# A nanobody against ferrous iron transport protein A

The surface this nanobody covered on ferrous iron transport protein A, from Phyllobacteriaceae, combined helices and β-strands, with charged side chains set among aliphatic ones.

Target sequence: MAIVTPMEIALTATAQRHASRIGILEQVLAIRLPETCQAGDAVSLEIDGAVHEFSISRRAWRIRRADALLEITLDFPARPVR

Starting nanobody: QVQLQESGGGLVQAGGSLKLSCTASGLTGRIVGMGWFRQIARKKREFVASIDTYDGSTNYLDSVKGRFIISRDDAKNTLYLQMNSLKPEDTAVYYCAADLLLDEGGYPYVRRYWGQGTQVTVSS

Co-folded model of the target and the binder:
């Protein structure tokens, strides 16, 4: 049985403004990634035939009373991986 | 410590109106967006309306356009949803959301916060 880590998506200011302006903010915030994702990873969403690429800019653990939550911050535009 | 408190829900007959309010307190950053969502029993939460807090631009779920009006009182950090011409299919728990620009350790980012919800029930 796999343990599912609670996860929330946050956005850089530029990512939030972009996703909101083009109407994909709610879909971006619904992303769930493997706990093993790393800062620098590219994250691609396909919505209505268009690809939207973000990069992970930060992983942060928030300690709560009952558990620990992994917060993943996405940035836009995605930076190329070499 | 950030809190969003919804109010104004209740029972109303079809064709009626309600006005929801959401007051933000304990803010640790600047609000950059606010919106309303709803959850019908056994369904995923769906977007209803949003307002950009800088330029005031709004977006609406197609099925509520022309019936619902989102607005905001900047001085009170209060978001409103005027719901007119209500239908039984509008019955749901309505949630307020606020997107806050935060700065932790010199790293600015936007985090979404949610209220606890207010029930709206529209009888036929």
């Amino acid at each position: 049985m796999a343990i599912v880590t609670p996860m929330e998506i946050a956005l850089t200011a530029t990512a939030q403004r972009h996703a909101s302006r083009i109407g994909i903010l709610e879909q971006v915030l619904a992303i769930r990634l493997p706990e093993t994702c790393q800062a620098g990873d590219a994250v691609s969403l396909e919505i209505d035939g268009a690809v939207h690429e973000f990069s992970i800019s930060r992983r942060a653990w928030r300690i709560r009373r009952a558990d620990a939550l992994l917060e993943i911050t996405l940035d836009f535009p995605a930076r190329p991986v070499r | 410590q950030v809190q969003l408190q919804e109010s104004g829900g209740g029972l109303v007959q079809a064709g009626g109106s309600l006005k929801l309010s959401c007051t933000a307190s304990g803010l640790t950053g600047r609000i950059v967006g606010m919106g309303w969502f709803r959850q019908i029993a056994r369904k995923k939460r769906e977007f209803v309306a949003s307002i950009d807090t800088y330029d005031g631009s709004t977006n609406y779920l197609d099925s509520v356009k022309g019936r619902f009006i989102i607005s905001r009182d900047d001085a009170k950090n209060t978001l409103y949803l005027q719901m007119n011409s209500l239908k039984p299919e509008d019955t749901a728990v309505y949630y307020c959301a606020a997107d806050l620009l935060l700065d932790e350790g010199g790293y600015p980012y936007v985090r979404r916060y949610w209220g606890q919800g207010t029930q709206v029930t529209v009888s036929s």

Residues are numbered sequentially along each chain, not by an antibody scheme. All structures and outcomes here were computed from models of the interface, and none was measured.

At the start, CDR3 supplied most contacts. On the target's strands, the binder's E104 formed a salt bridge with R58, Y107 hydrogen-bonded to S57, V110 paired backbone to backbone with L11, and R111 bridged to E71. On the helical side, the binder's R112 and framework residues F37 and F47 gathered around the target's E26. Each variant was built from the best design so far, the incumbent, and compared with it.

## 1. Y107L and R111V

Compared with the incumbent, the binder carrying Y107L and R111V showed a large loss of predicted affinity. Y107 had lain against the target's R58 and T73 while bonding to its S57, and R111 had leaned on the target's R62 while pairing with E71. The variant could not be placed reliably. It lacked both an aromatic ring and a positive charge, and their effects could not be separated.

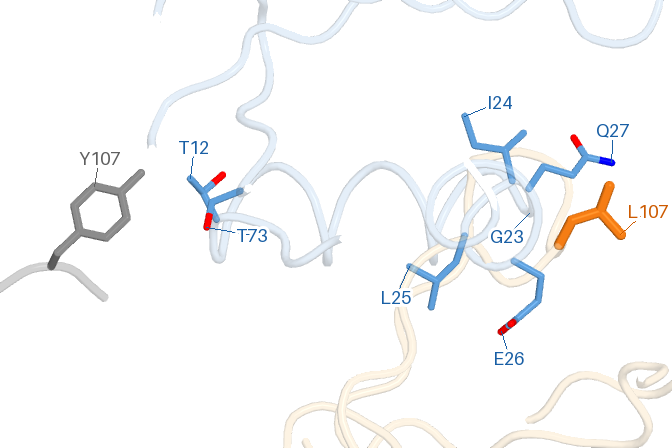
Y107L, with the variant laid onto the earlier pose near target T12, L25, E26 and T73; the old side chain is gray, the new one orange and the target's residues blue. The close-ups each come from a single predicted structure, whose polar contacts are dashed; the text counts only contacts that most of the models share.

## 2. D99S and Y109L

With D99S and Y109L in CDR3, the binder ended up binding worse in the model. D99 had grazed the target's Q16 and L25, whereas serine grazed L25 and L29. Leucine at 109 kept light contact with the target's strands but no longer reached T12 or T73. The binder's V32 settled against target Q16, evidently without making up for the lost charge or ring.

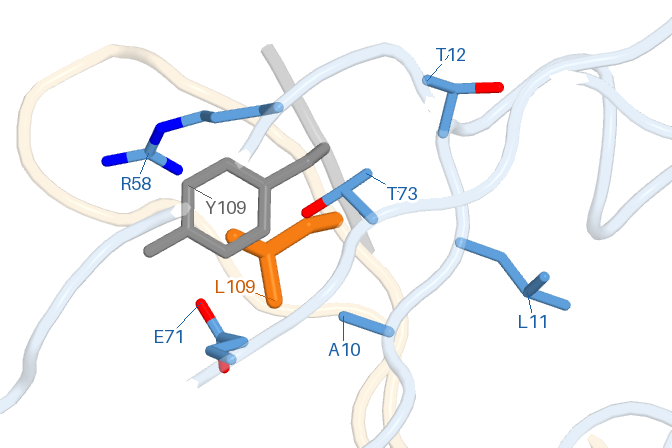
Y109L beside target A10, L11, T12, R58, E71 and T73.

## 3. Y107F and Y109W

Predicted binding fell sharply for Y107F with Y109W, and no dependable pose emerged. Phenylalanine removed the hydroxyl from a residue that had bonded to the target's S57, while tryptophan enlarged one that had skimmed the strands around A10 and E71. Crowding by the indole was one possibility, but the pair could not settle it.

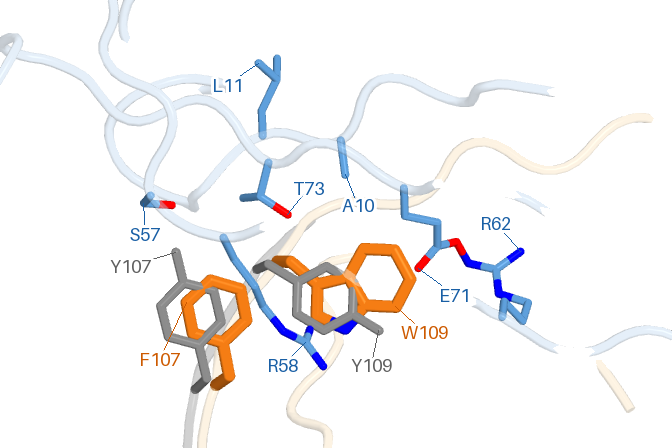
Y107F and Y109W with target A10, L11, S57, R58, R62, E71 and T73.

## 4. R111N

Carrying R111N, the binder was expected to attach far less firmly, and its position on the target became uncertain. Asparagine is short and neutral, so it probably could neither replace the salt bridge to the target's E71 nor stretch alongside R62. Removing a positive charge from beside that target arginine might have looked attractive, but brought no net benefit.

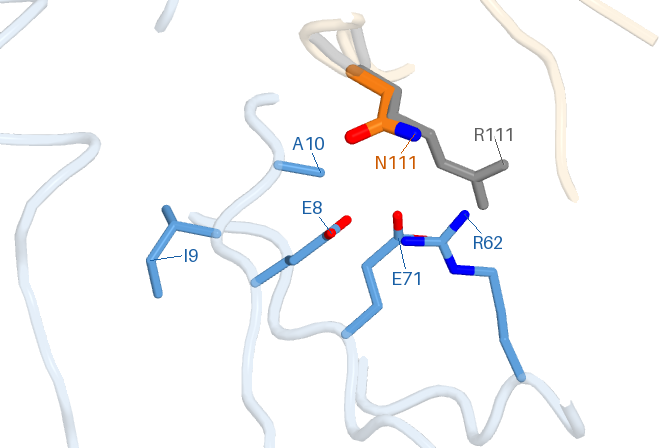
R111N, with the variant laid onto the earlier pose near target A10, R62 and E71.

## 5. S57K

Against the incumbent, the binder with S57K in CDR2 showed a gain in predicted affinity. Neither serine nor lysine made persistent contact with the target, so the contacts did not explain the gain. This variant became the incumbent.

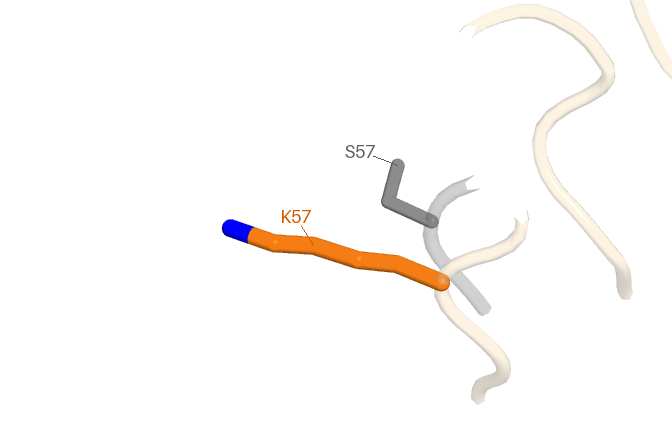
S57K on the binder, with no target residue close enough to be drawn.

## 6. Y54R and Y107F

As for Y54R with Y107F, the binder came out binding better in the model. In CDR2, Y54 had only brushed the target's R17. Arginine hydrogen-bonded to target Q16, although it brought like charge near R17, and a salt bridge between the binder's D52 and R17 disappeared. F107 gave up the hydrogen bond to target S57 but rested against S57, R58 and T73.

Neither mutation could be credited alone, and both were carried forward. The hydroxyl at 107 was dispensable in this setting, which turned suspicion for variant 3 toward Y109W.

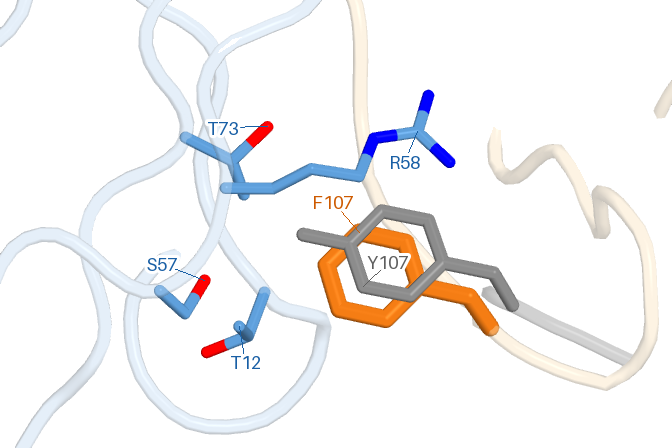
Y107F against target T12, S57, R58 and T73.

## 7. D99N

The computed effect of D99N was a large decrease in binding, with no trustworthy placement of the binder. The aspartate had made only glancing contact with the target's Q16 and L25, too little to explain this. Since asparagine is nearly the same size, the charge may have mattered, perhaps in shaping CDR3.

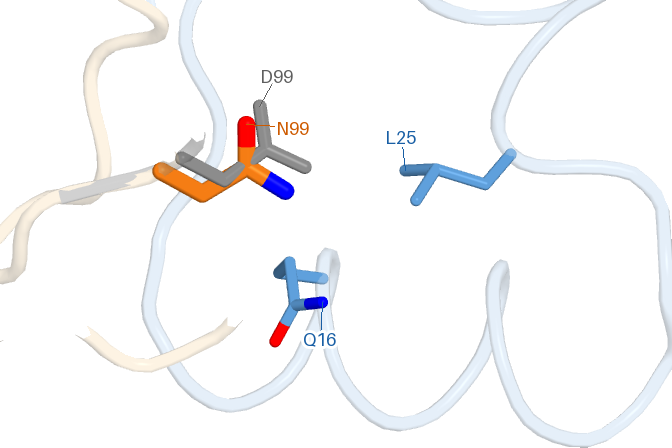
D99N near target Q16 and L25.

## 8. R111K

With R111K, the binder was predicted to hold the target less firmly. Lysine kept the salt bridge to the target's E71 and the like-charge proximity to R62, but lost the close packing against R62. A new hydrogen bond from the binder's Y109 to R62 did not make up the difference. I inferred that charge did part of the job here and arginine's flat guanidinium group did the rest.

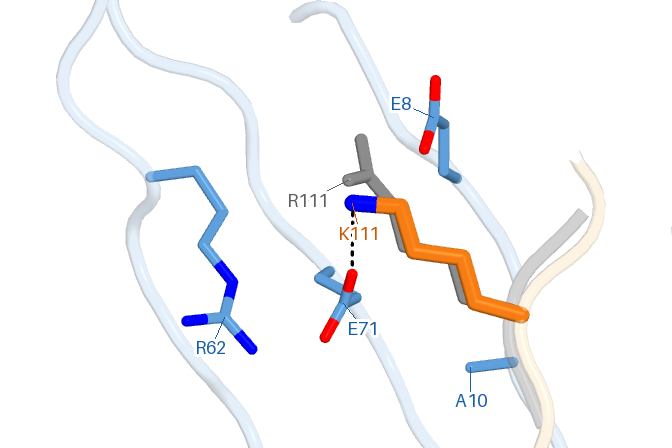
R111K among target E8, A10, R62 and E71.

## 9. V32I and R112M

Relative to the incumbent, the binder carrying V32I and R112M showed a steep loss of predicted affinity. V32, in CDR1, had lightly touched the target's Q16, while R112 had paired with E26 and lain against L29. The variant adopted a different pose, with I32 against the target's V4 and M112 against its M1 and I3. Losing the salt bridge plausibly released the original pose, though V32I may have contributed.

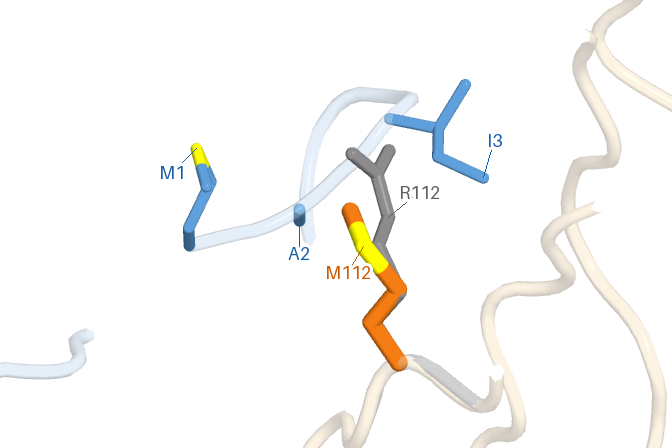
R112M, with the old binder laid onto the new pose, near target M1, A2 and I3.

## 10. R112K

With R112K alone, the binder ended up binding far worse in the model and had no well-defined pose. Lysine preserved the charge, so charge alone seemed insufficient. Arginine's longer reach and broader hydrogen-bonding head probably let it engage the target's E26 while also covering L29.

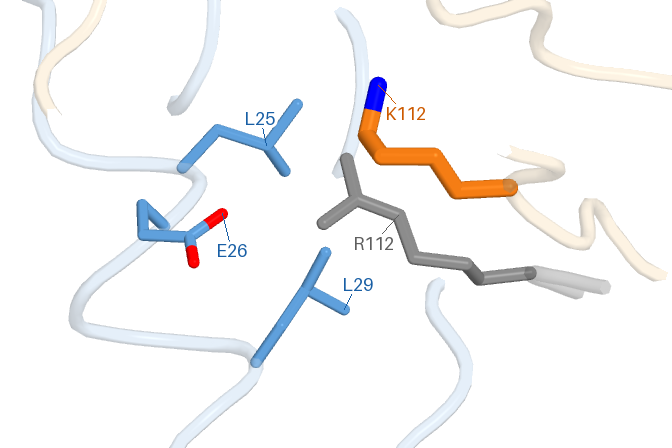
R112K beside target L25, E26 and L29.

## 11. R111I

Predicted binding dropped steeply for R111I, and the complex could not be modelled with confidence. A branched hydrocarbon had nothing to offer the carboxylate of the target's E71, and was probably too short to reproduce arginine's contact with R62.

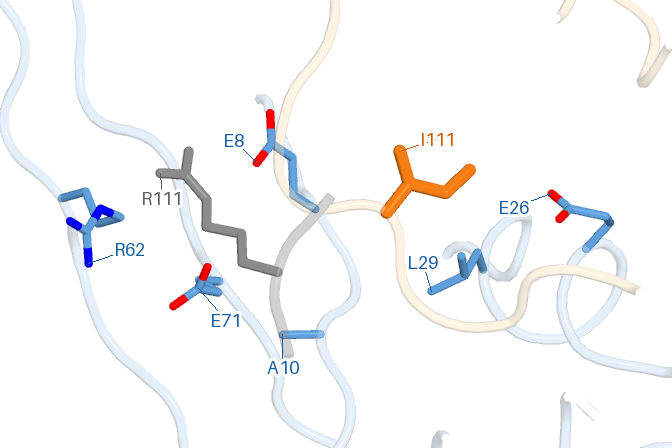
R111I, with the variant laid onto the earlier pose near target A10, R62 and E71.

## 12. V32A and L101W

Carrying V32A and L101W, the binder was expected to grip much less firmly, and no convincing pose was found. The binder's V32 and L101 had sat at the fringe of the target's Q16 and A13, respectively. Such faint contacts explained little. Either a cavity under CDR1 or excess bulk in CDR3 could have disturbed the loops.

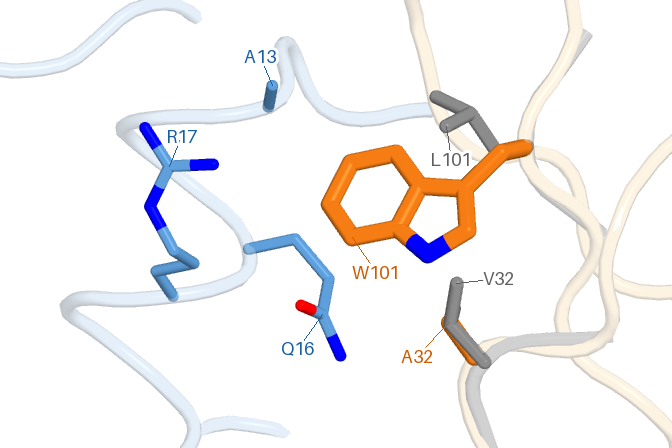
V32A and L101W near target A13, Q16 and R17.

## 13. R112V

Beside the incumbent, the binder with R112V showed a large loss of computed affinity and could not be positioned reliably. Valine might suit a leucine neighbour such as the target's L29, but it has little reach and cannot form a salt bridge with E26. That fitted the reading that this position needed both length and a guanidinium group.

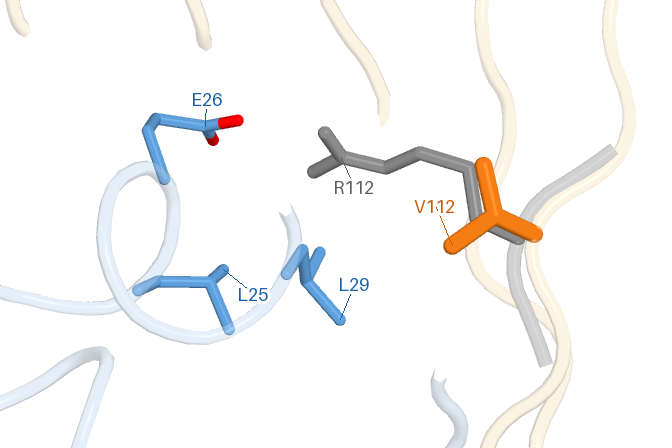
R112V, with the variant laid onto the earlier pose near target L25, E26 and L29.

## 14. R111G

As for R111G, the binder was predicted to bind far worse, and its pose was unresolved. Glycine left no side chain to meet the target's E71 or R62. It may also have loosened the backbone next to the binder's V110, which had paired with the target's L11.

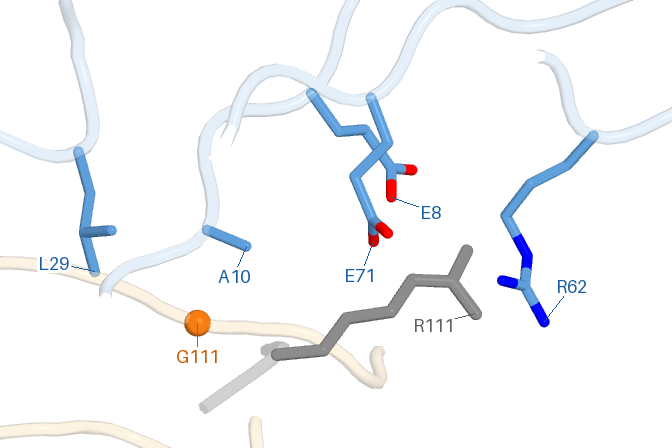
R111G, with the variant laid onto the earlier pose near target A10, R62 and E71.

## 15. P108E

Computed binding increased with P108E in CDR3. Proline had merely skirted the target's T12 and A13, whereas glutamate made a backbone-to-backbone hydrogen bond with A13. Proline has no amide hydrogen and restricts the chain, so the gain may have come from freeing the backbone more than from adding a carboxylate. The mutation was kept.

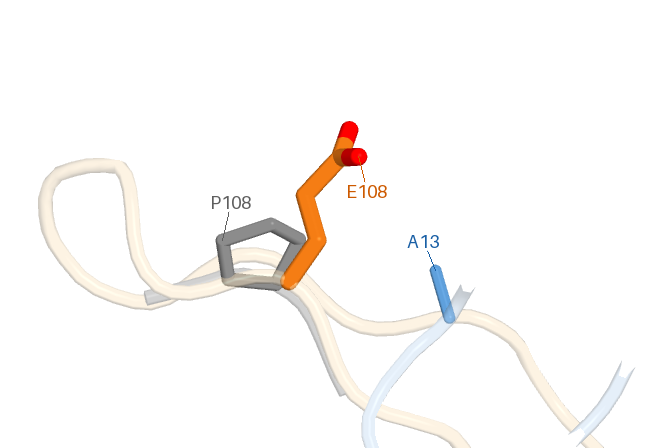
P108E next to target A13.

## 16. D99N

Carrying D99N, now alongside E108, the binder was predicted to attach much less firmly. This time a pose was obtained, and asparagine grazed the target's Q16 and L25 just as aspartate had. The contacts therefore did not account for the loss, and an indirect role for the charge remained my best guess.

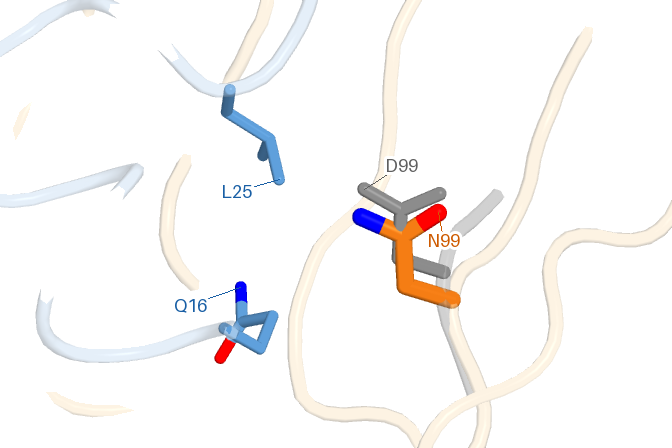
D99N beside target Q16 and L25.

## What the target wants from a binder

The best design was variant 15, carrying Y54R, S57K, Y107F and P108E. Its predicted binding was far better than the starting nanobody's, and its interface was modelled with confidence.

Final sequence: QVQLQESGGGLVQAGGSLKLSCTASGLTGRIVGMGWFRQIARKKREFVASIDTRDGKTNYLDSVKGRFIISRDDAKNTLYLQMNSLKPEDTAVYYCAADLLLDEGGFEYVRRYWGQGTQVTVSS

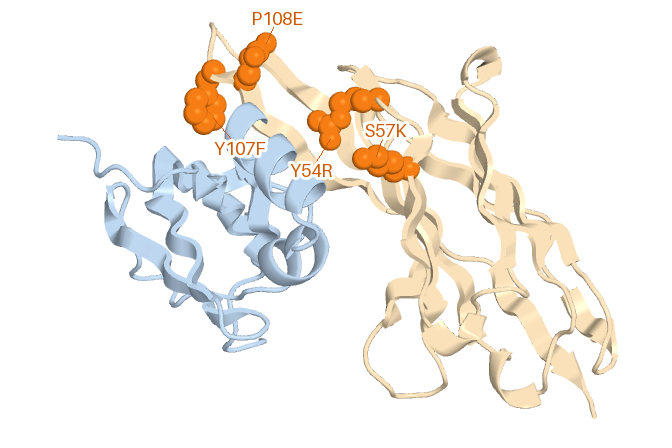
The whole final complex, with the target pale blue, the binder pale orange and side chains that differ from the start as orange spheres.

Above all, the predictions favored arginine at binder positions 111 and 112. R111 paired with the target's E71 and lay against R62, while R112 paired with E26 and covered L29. The binder's F37, F47, E104 and V110 kept their contacts with target E26, R58 and L11, but were never varied.

On the strands, the models favored an aromatic ring at binder 107 against target R58 and T73, with no need for a hydroxyl, and retained Y109 against R58. They preferred glutamate to proline at 108, for a backbone bond to target A13. In CDR2, the final design offered hydrogen bonds from R54 to target Q16 and from D52 to target S20, although R54 was never tested alone and the benefit of K57 stayed unexplained.

The predictions argued against replacing R111 or R112, even with lysine, and against neutralizing D99 despite its slight contact. Changes at binder 32, 101 and 109 also fared poorly, but only in pairs, so they warranted caution without being ruled out.